The starting design was an antibody Fv directed at a TRASH domain-containing protein from the Parcubacteria group.

Target sequence: MENKSKIKSLVKKLIKFGFSVKLKTSGQKDPVCGMQATDAITYTYKSQAYFFCSDHCREQFEKEPERYIPK

Starting design: VH: EVQLVESGGGLVQPGGSLRLSCAASGFTFSNYGMNWVRQAPGKGLEWVGQIQTELNSYTTHYAESVKGRFTISRDDSKNSLYLQMNSLKTEDTAVYYCARGYQGSRISIRYWGQGTTVTVSS VL: DIVMTQTPLSLSVTPGQPASISCKSSQSLVHSHGINLLNWVLQKPGQSPQRLIYEAPFRSSGVPDRFSGSGSGTDFTLKISRVEAEDVGVYYCMQNYNLVTFGQGTKLEIK

Folding the sequences together gives this model.
Amino acid sequence: MENKSKIKSLVKKLIKFGFSVKLKTSGQKDPVCGMQATDAITYTYKSQAYFFCSDHCREQFEKEPERYIPK
Amino acid sequence: EVQLVESGGGLVQPGGSLRLSCAASGFTFSNYGMNWVRQAPGKGLEWVGQIQTELNSYTTHYAESVKGRFTISRDDSKNSLYLQMNSLKTEDTAVYYCARGYQGSRISIRYWGQGTTVTVSS
Amino acid sequence: DIVMTQTPLSLSVTPGQPASISCKSSQSLVHSHGINLLNWVLQKPGQSPQRLIYEAPFRSSGVPDRFSGSGSGTDFTLKISRVEAEDVGVYYCMQNYNLVTFGQGTKLEIK
Repeated sequence: MENKSKIKSLVKKLIKFGFSVKLKTSGQKDPVCGMQATDAITYTYKSQAYFFCSDHCREQFEKEPERYIPK
Repeated sequence: EVQLVESGGGLVQPGGSLRLSCAASGFTFSNYGMNWVRQAPGKGLEWVGQIQTELNSYTTHYAESVKGRFTISRDDSKNSLYLQMNSLKTEDTAVYYCARGYQGSRISIRYWGQGTTVTVSS
Repeated sequence: DIVMTQTPLSLSVTPGQPASISCKSSQSLVHSHGINLLNWVLQKPGQSPQRLIYEAPFRSSGVPDRFSGSGSGTDFTLKISRVEAEDVGVYYCMQNYNLVTFGQGTKLEIK
């Protein structure tokens, strides 16, 4: 295991890109279908990262992002 | 609109080297994994490899047929994807396509470029 | 490597008639949540390839609804309900479950 300095650097990098903690939790829900999302399927809209369970849900979000974002 | 324009193809002798480029526009290039796919004359499509984004440490993957000879790289500041081909063989003769997938680490192919032709011949 | 096998390799169809193309994978393509990582790509004469279908049944934007994908696991089918002249080309199935591999292609012609 590398030292705490490397872990701190990784966390800082993740925070710099924003929402890195949410990326890791996999507790994020797909905004289209409501199912558990994966960090392997993502889309950035208005500087927010969103995560999906499938490419289909991601494409639906891409077409109409505001439809799936609570107002 | 997503646009992918390949260049750098040409005639090269066996054992030679060639570098292909792909210029991207119409999307935030740095957010997307990028692929190379080739098609030998009269033959089907063959995936060559893929490069991930900076978020995924620019990880690369290659088809077994090109491992150790081809290198995929990208320059996000120039919206450009590259394929360095070394130790070329006649069976590397093909049209080479640049292809974009989705954001994220899953390898995927959604959009294709116009292709550039590489001919490896004595 | 996941081997993708298409049948038939060539198909001649009278305009207005249906066409069906089979694709079989050497391994299951089912990923999390039951999603099949199977795609269909069309290359029209003299053109670059274009994606038609993704994740087994879903049509890409702009693809007419006469194209439909089905199947799960290792067995997949692309159907064209009424073939038109513009459908001529080579159809490839493509998996992205583990890296990427294509089927051999099915050449569709009008007779």

Binder residues are labelled heavy or light and numbered sequentially along each chain; all others belong to the target. Structures and outcomes were computed rather than measured, with each shift in binding reflecting how a structure prediction model rated the interface.

In CDR-H3, heavy S105 and R106 made backbone hydrogen bonds with target A40, while heavy Q103 lay against T42 and Y43 and hydrogen-bonded to T44. A target helix carrying D55, H56, R58, E59 and E62 met heavy Y102 and R110 along with light R51, Y54, E55 and F58. Light H33 and I35 covered neighboring target loops.

## Trial 1: light E55H

Light E55H was strongly disfavored by the calculation. The glutamate had rested against target S54 and D55 and hydrogen-bonded to the backbone of D55 and H56; with histidine, the binder could not be placed reliably. A carboxylate suits the exposed backbone NH groups at the start of a helix, which may have outweighed repulsion from target D55.

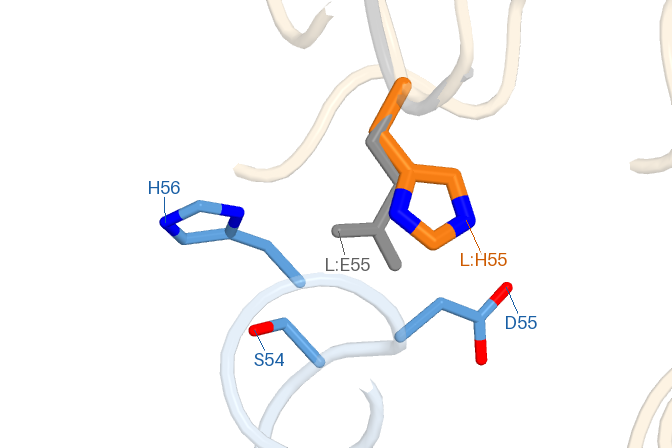
Light E55H laid onto the earlier pose, with the old side chain gray, the new one orange and target S54, D55 and H56 blue. Each close-up shows one of several predicted models, with close polar atoms joined by dashes; the description keeps to bonds found in a majority of the models.

## Trial 2: heavy G104M + R110Y

The calculation disfavored heavy G104M + R110Y. The glycine had grazed target A40 and T42, and the arginine had formed salt bridges with E59 and E62. No dependable complex emerged, and the effects of added bulk and lost charge could not be separated.

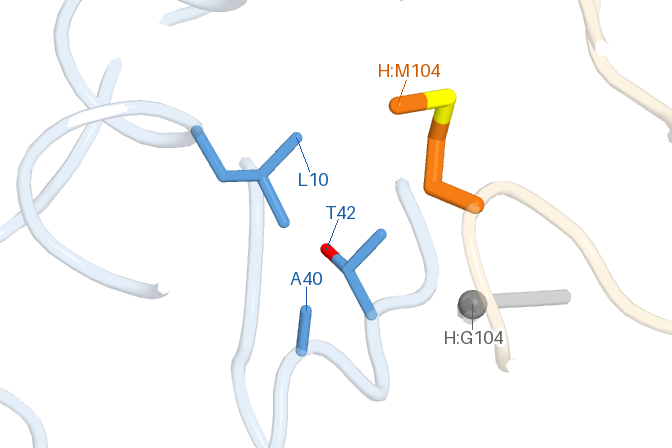
Heavy G104M with target L10, A40 and T42.

## Trial 3: light E55R

Light E55R was heavily disfavored, leaving the binding arrangement uncertain. A positive charge might seem a better neighbor for target D55, but arginine's side chain cannot accept hydrogen bonds from the backbone, probably the more important role.

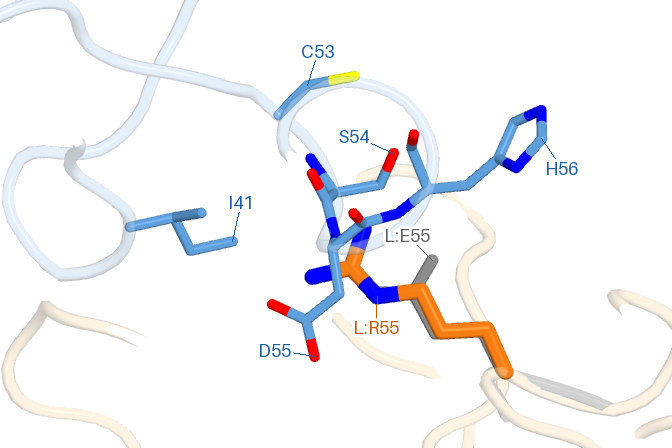
Light E55R laid onto the earlier pose, near target S54, D55 and H56.

## Trial 4: heavy L55A

Heavy L55A made little difference and was not kept. Neither side chain had a consistent target contact, so shortening this CDR-H2 residue apparently removed little.

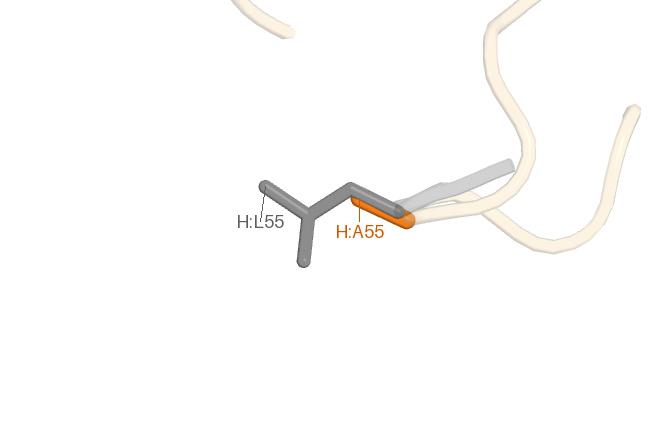
Heavy L55A, with the old binder laid onto the new pose and no target residue close enough to draw.

## Trial 5: heavy R110H

The calculation was indifferent to heavy R110H. Salt bridges with target E59 and E62 gave way to a glancing contact with E59, suggesting that they contributed little, as is common for exposed ion pairs. The starting design remained the running best.

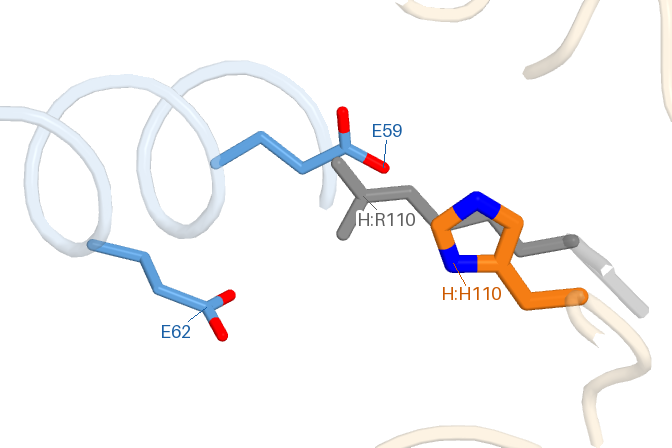
Heavy R110H with target E59 and E62.

## Trial 6: heavy R106I + light Y54N + light E55N

Heavy R106I + light Y54N + light E55N was strongly disfavored. The original residues had engaged target A40, I41 and the helix, whereas the variant had no reliable placement. Losing the light-chain glutamate was a plausible cause, though it was not isolated here.

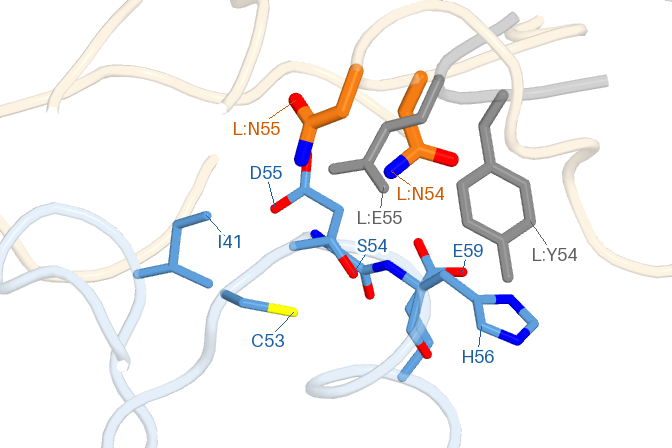
Light Y54N + E55N with target S54, D55, H56 and E59.

## Trial 7: heavy Y102T

Heavy Y102T was favored by the calculation and became the running best. Tyrosine had touched target D55, R58 and E59, hydrogen-bonding to the last; threonine kept only the R58 contact. Heavy Q103 also lost its backbone hydrogen bond to R58, and heavy R110 came near that like charge. These contacts did not explain the gain, although a smaller, branched residue may have suited the loop.

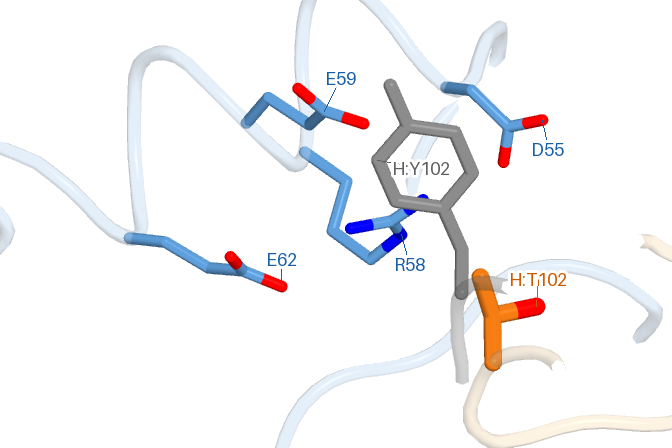
Heavy Y102T with target D55, R58, E59 and E62.

## Trial 8: light F58Y

Light F58Y was neutral and was set aside. Either ring leaned on target H56, and the added hydroxyl found no new partner.

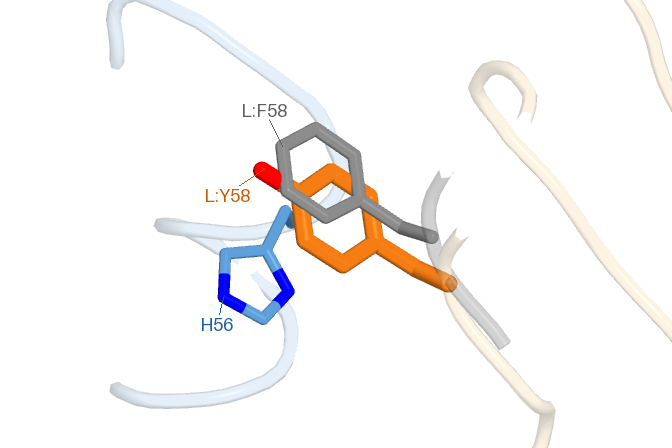
Light F58Y with target H56.

## Trial 9: heavy N56E + heavy R106G + light H33M

The calculation sharply disfavored heavy N56E + heavy R106G + light H33M. The asparagine had brushed target K16, the arginine had lain along A40 and I41, and the histidine had met M35, Q36 and C53, hydrogen-bonding to the Q36 backbone. The new complex was too uncertain to interpret; a looser CDR-H3 or loss of that bond could have contributed.

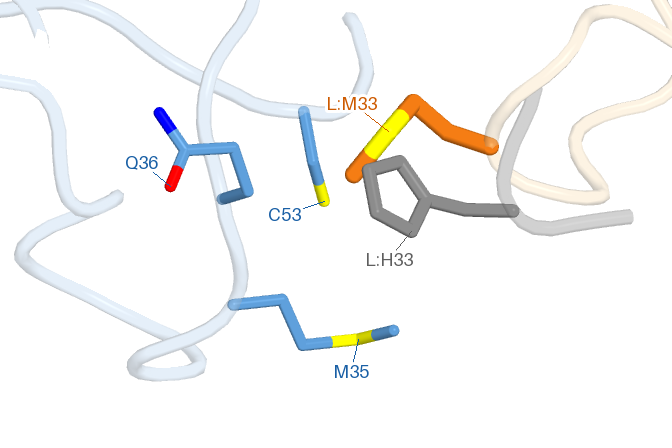
Light H33M laid onto the earlier pose, near target M35, Q36 and C53.

## Trial 10: heavy G104A

Heavy G104A was strongly disfavored. Where glycine had skimmed target A40 and T42, alanine pressed against I41. Heavy R106 gained a salt bridge with D55 but lost its backbone bond to A40, and heavy Q103 lost a hydrogen bond to T44. Even a methyl group apparently disturbed the loop's fit.

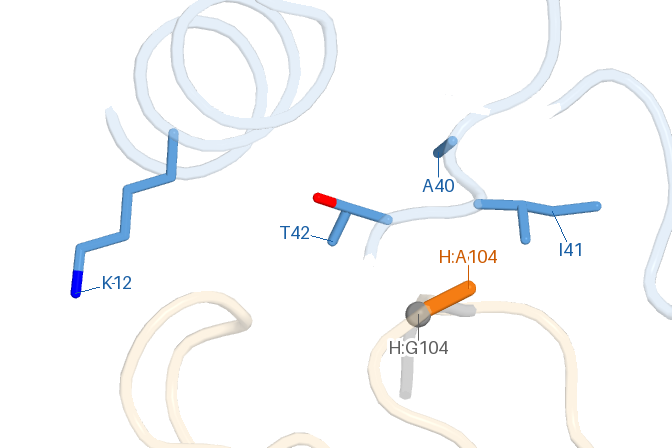
Heavy G104A with target K12, A40, I41 and T42.

## Trial 11: heavy L55Y

Heavy L55Y left the prediction about level and was not adopted. In the running best, leucine now touched target K8; tyrosine traded this for faint contacts with S9 and V11, suggesting no snug site for the ring.

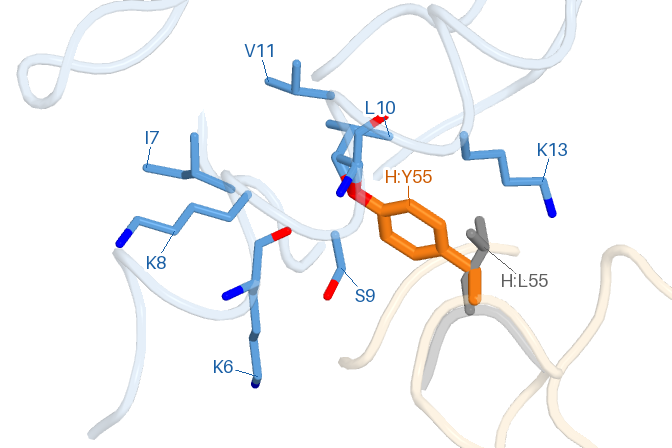
Heavy L55Y with target K8, S9 and V11.

## Trial 12: heavy S105R + light Y54Q

The calculation favored heavy S105R + light Y54Q, and both changes were carried forward. Arginine preserved the backbone bond to target A40, settled against D39 and A40, and formed a salt bridge with D39, though it also approached the positive K6. Glutamine kept tyrosine's D55 contact and E59 hydrogen bond but released H56.

Elsewhere, heavy E54 reached target F17 and heavy L55 reached K13, while light H33 left C53. The new charge pair offered an attractive explanation, but neither change was tested alone.

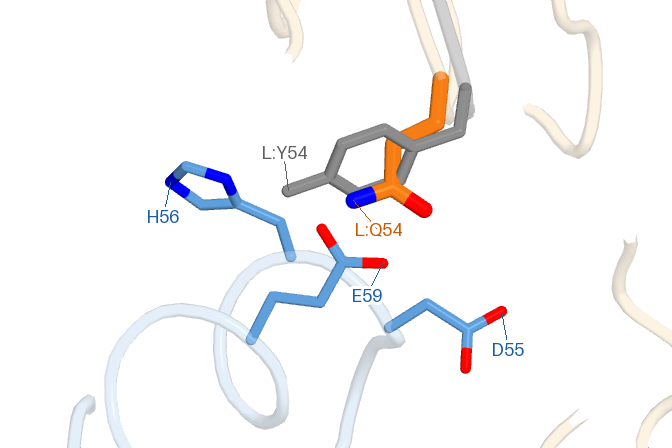
Light Y54Q with target D55, H56 and E59.

## Trial 13: light E55K

Light E55K was disfavored by a wide margin, and no trustworthy binding geometry remained. Like histidine and arginine, lysine presumably could not reproduce glutamate's hold on the backbone of target D55 and H56.

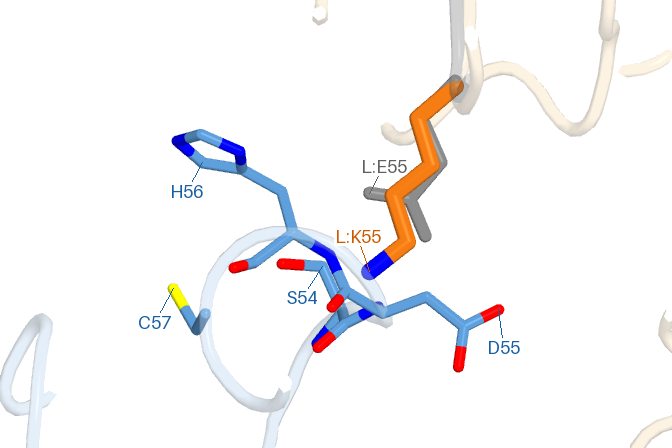
Light E55K laid onto the earlier pose, near target S54, D55, H56 and C57.

## Trial 14: heavy S57W + light I35Y + light F58N

Heavy S57W + light I35Y + light F58N was strongly disfavored. Tryptophan exchanged serine's hydrogen bond to target K13 for contact with S9, tyrosine added C53 to the S54 contact, and asparagine stayed against H56. Heavy R106 gained a salt bridge with D55, but heavy E54 lost F17, heavy L55 lost L14 and light H33 lost M35. The larger rings may have displaced the binder from these nonpolar residues.

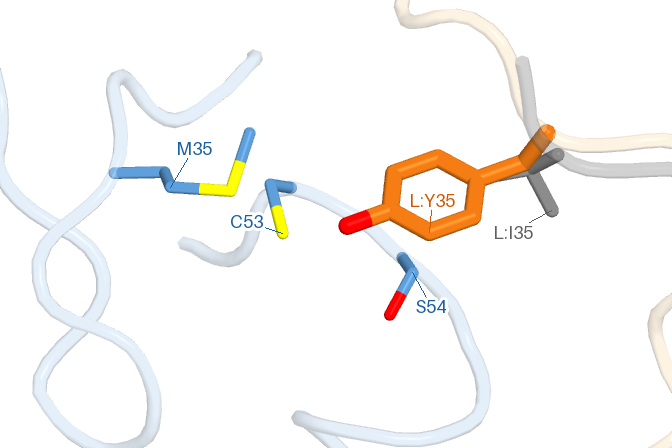
Light I35Y with target M35, C53 and S54.

## Trial 15: heavy Q52L + light I35V + light F58Y

Heavy Q52L + light I35V + light F58Y was favored, giving a new running best. Heavy position 52 still had no persistent target partner, and light positions 35 and 58 still met S54 and H56, respectively. The contacts revealed neither why the set helped nor which change mattered.

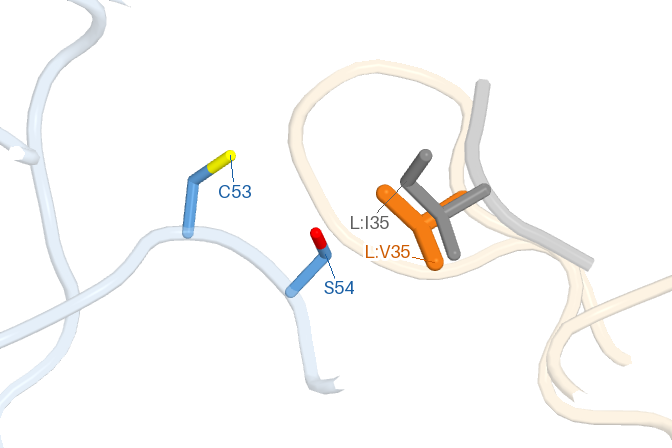
Light I35V with target C53 and S54.

## Trial 16: heavy R106A

The calculation disfavored heavy R106A. The backbone bond to target A40 survived, but the I41 contact vanished, as did those of CDR-H2 with L14 and F17. New hydrogen bonds from heavy S108 and light Q54 to D55 did not compensate. Arginine's long side chain may have helped orient the binder by lying along I41.

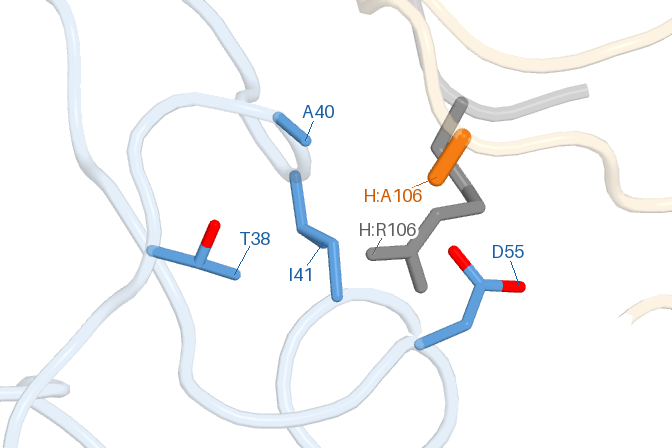
Heavy R106A with target T38, A40, I41 and D55.

## Trial 17: heavy R105S + light Y58F

Heavy R105S + light Y58F, which restored two starting residues, was disfavored. Serine kept the backbone bond to target A40 but lost the D39 salt bridge, and CDR-H2 again left L14 and F17. Phenylalanine still met H56. Since the ring exchange had been neutral in an earlier background, losing arginine was the likelier cause.

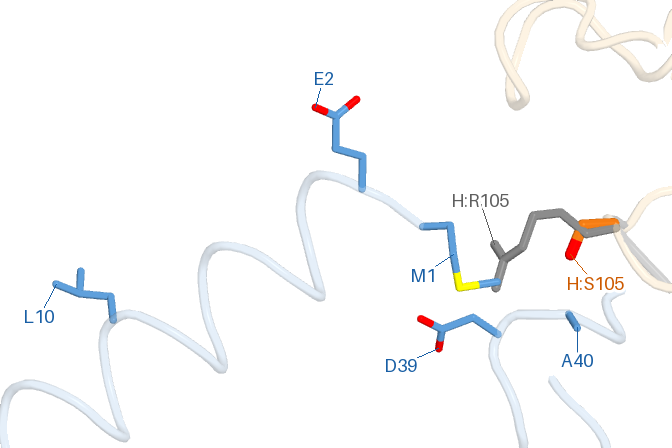
Heavy R105S with target L10, D39 and A40.

## The resulting design

The best design overall came from trial 15 and carried heavy Q52L + Y102T + S105R and light I35V + Y54Q + F58Y. The calculation strongly favored it over the start, with moderate confidence in its interface.

Final design: VH: EVQLVESGGGLVQPGGSLRLSCAASGFTFSNYGMNWVRQAPGKGLEWVGQILTELNSYTTHYAESVKGRFTISRDDSKNSLYLQMNSLKTEDTAVYYCARGTQGRRISIRYWGQGTTVTVSS VL: DIVMTQTPLSLSVTPGQPASISCKSSQSLVHSHGVNLLNWVLQKPGQSPQRLIQEAPYRSSGVPDRFSGSGSGTDFTLKISRVEAEDVGVYYCMQNYNLVTFGQGTKLEIK

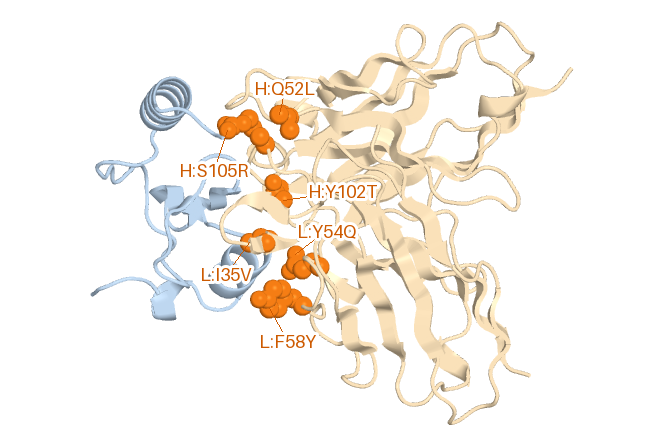
The final complex, with the target pale blue, the binder pale orange and side chains that differ from the start as orange spheres.

Against this target, the predictions favored a binder that engaged backbone at two sites: light E55 at the start of the helix bearing D55 and H56, and CDR-H3 alongside A40. In that loop, they preferred threonine to tyrosine at heavy 102, glycine at 104, a long arginine at 106 against target I41, and probably arginine at 105 opposite D39.

Around this core, the favored design placed polar partners, light R51 and Q54, at target E59, an aromatic ring at light 58 against H56, a compact nonpolar residue at light 35, and heavy L55 against L14 and F17. The salt bridges of heavy R110 appeared dispensable in the starting design. The predictions argued most clearly against putting histidine or a positive residue at light 55, adding a side chain at heavy 104, or trimming heavy R106.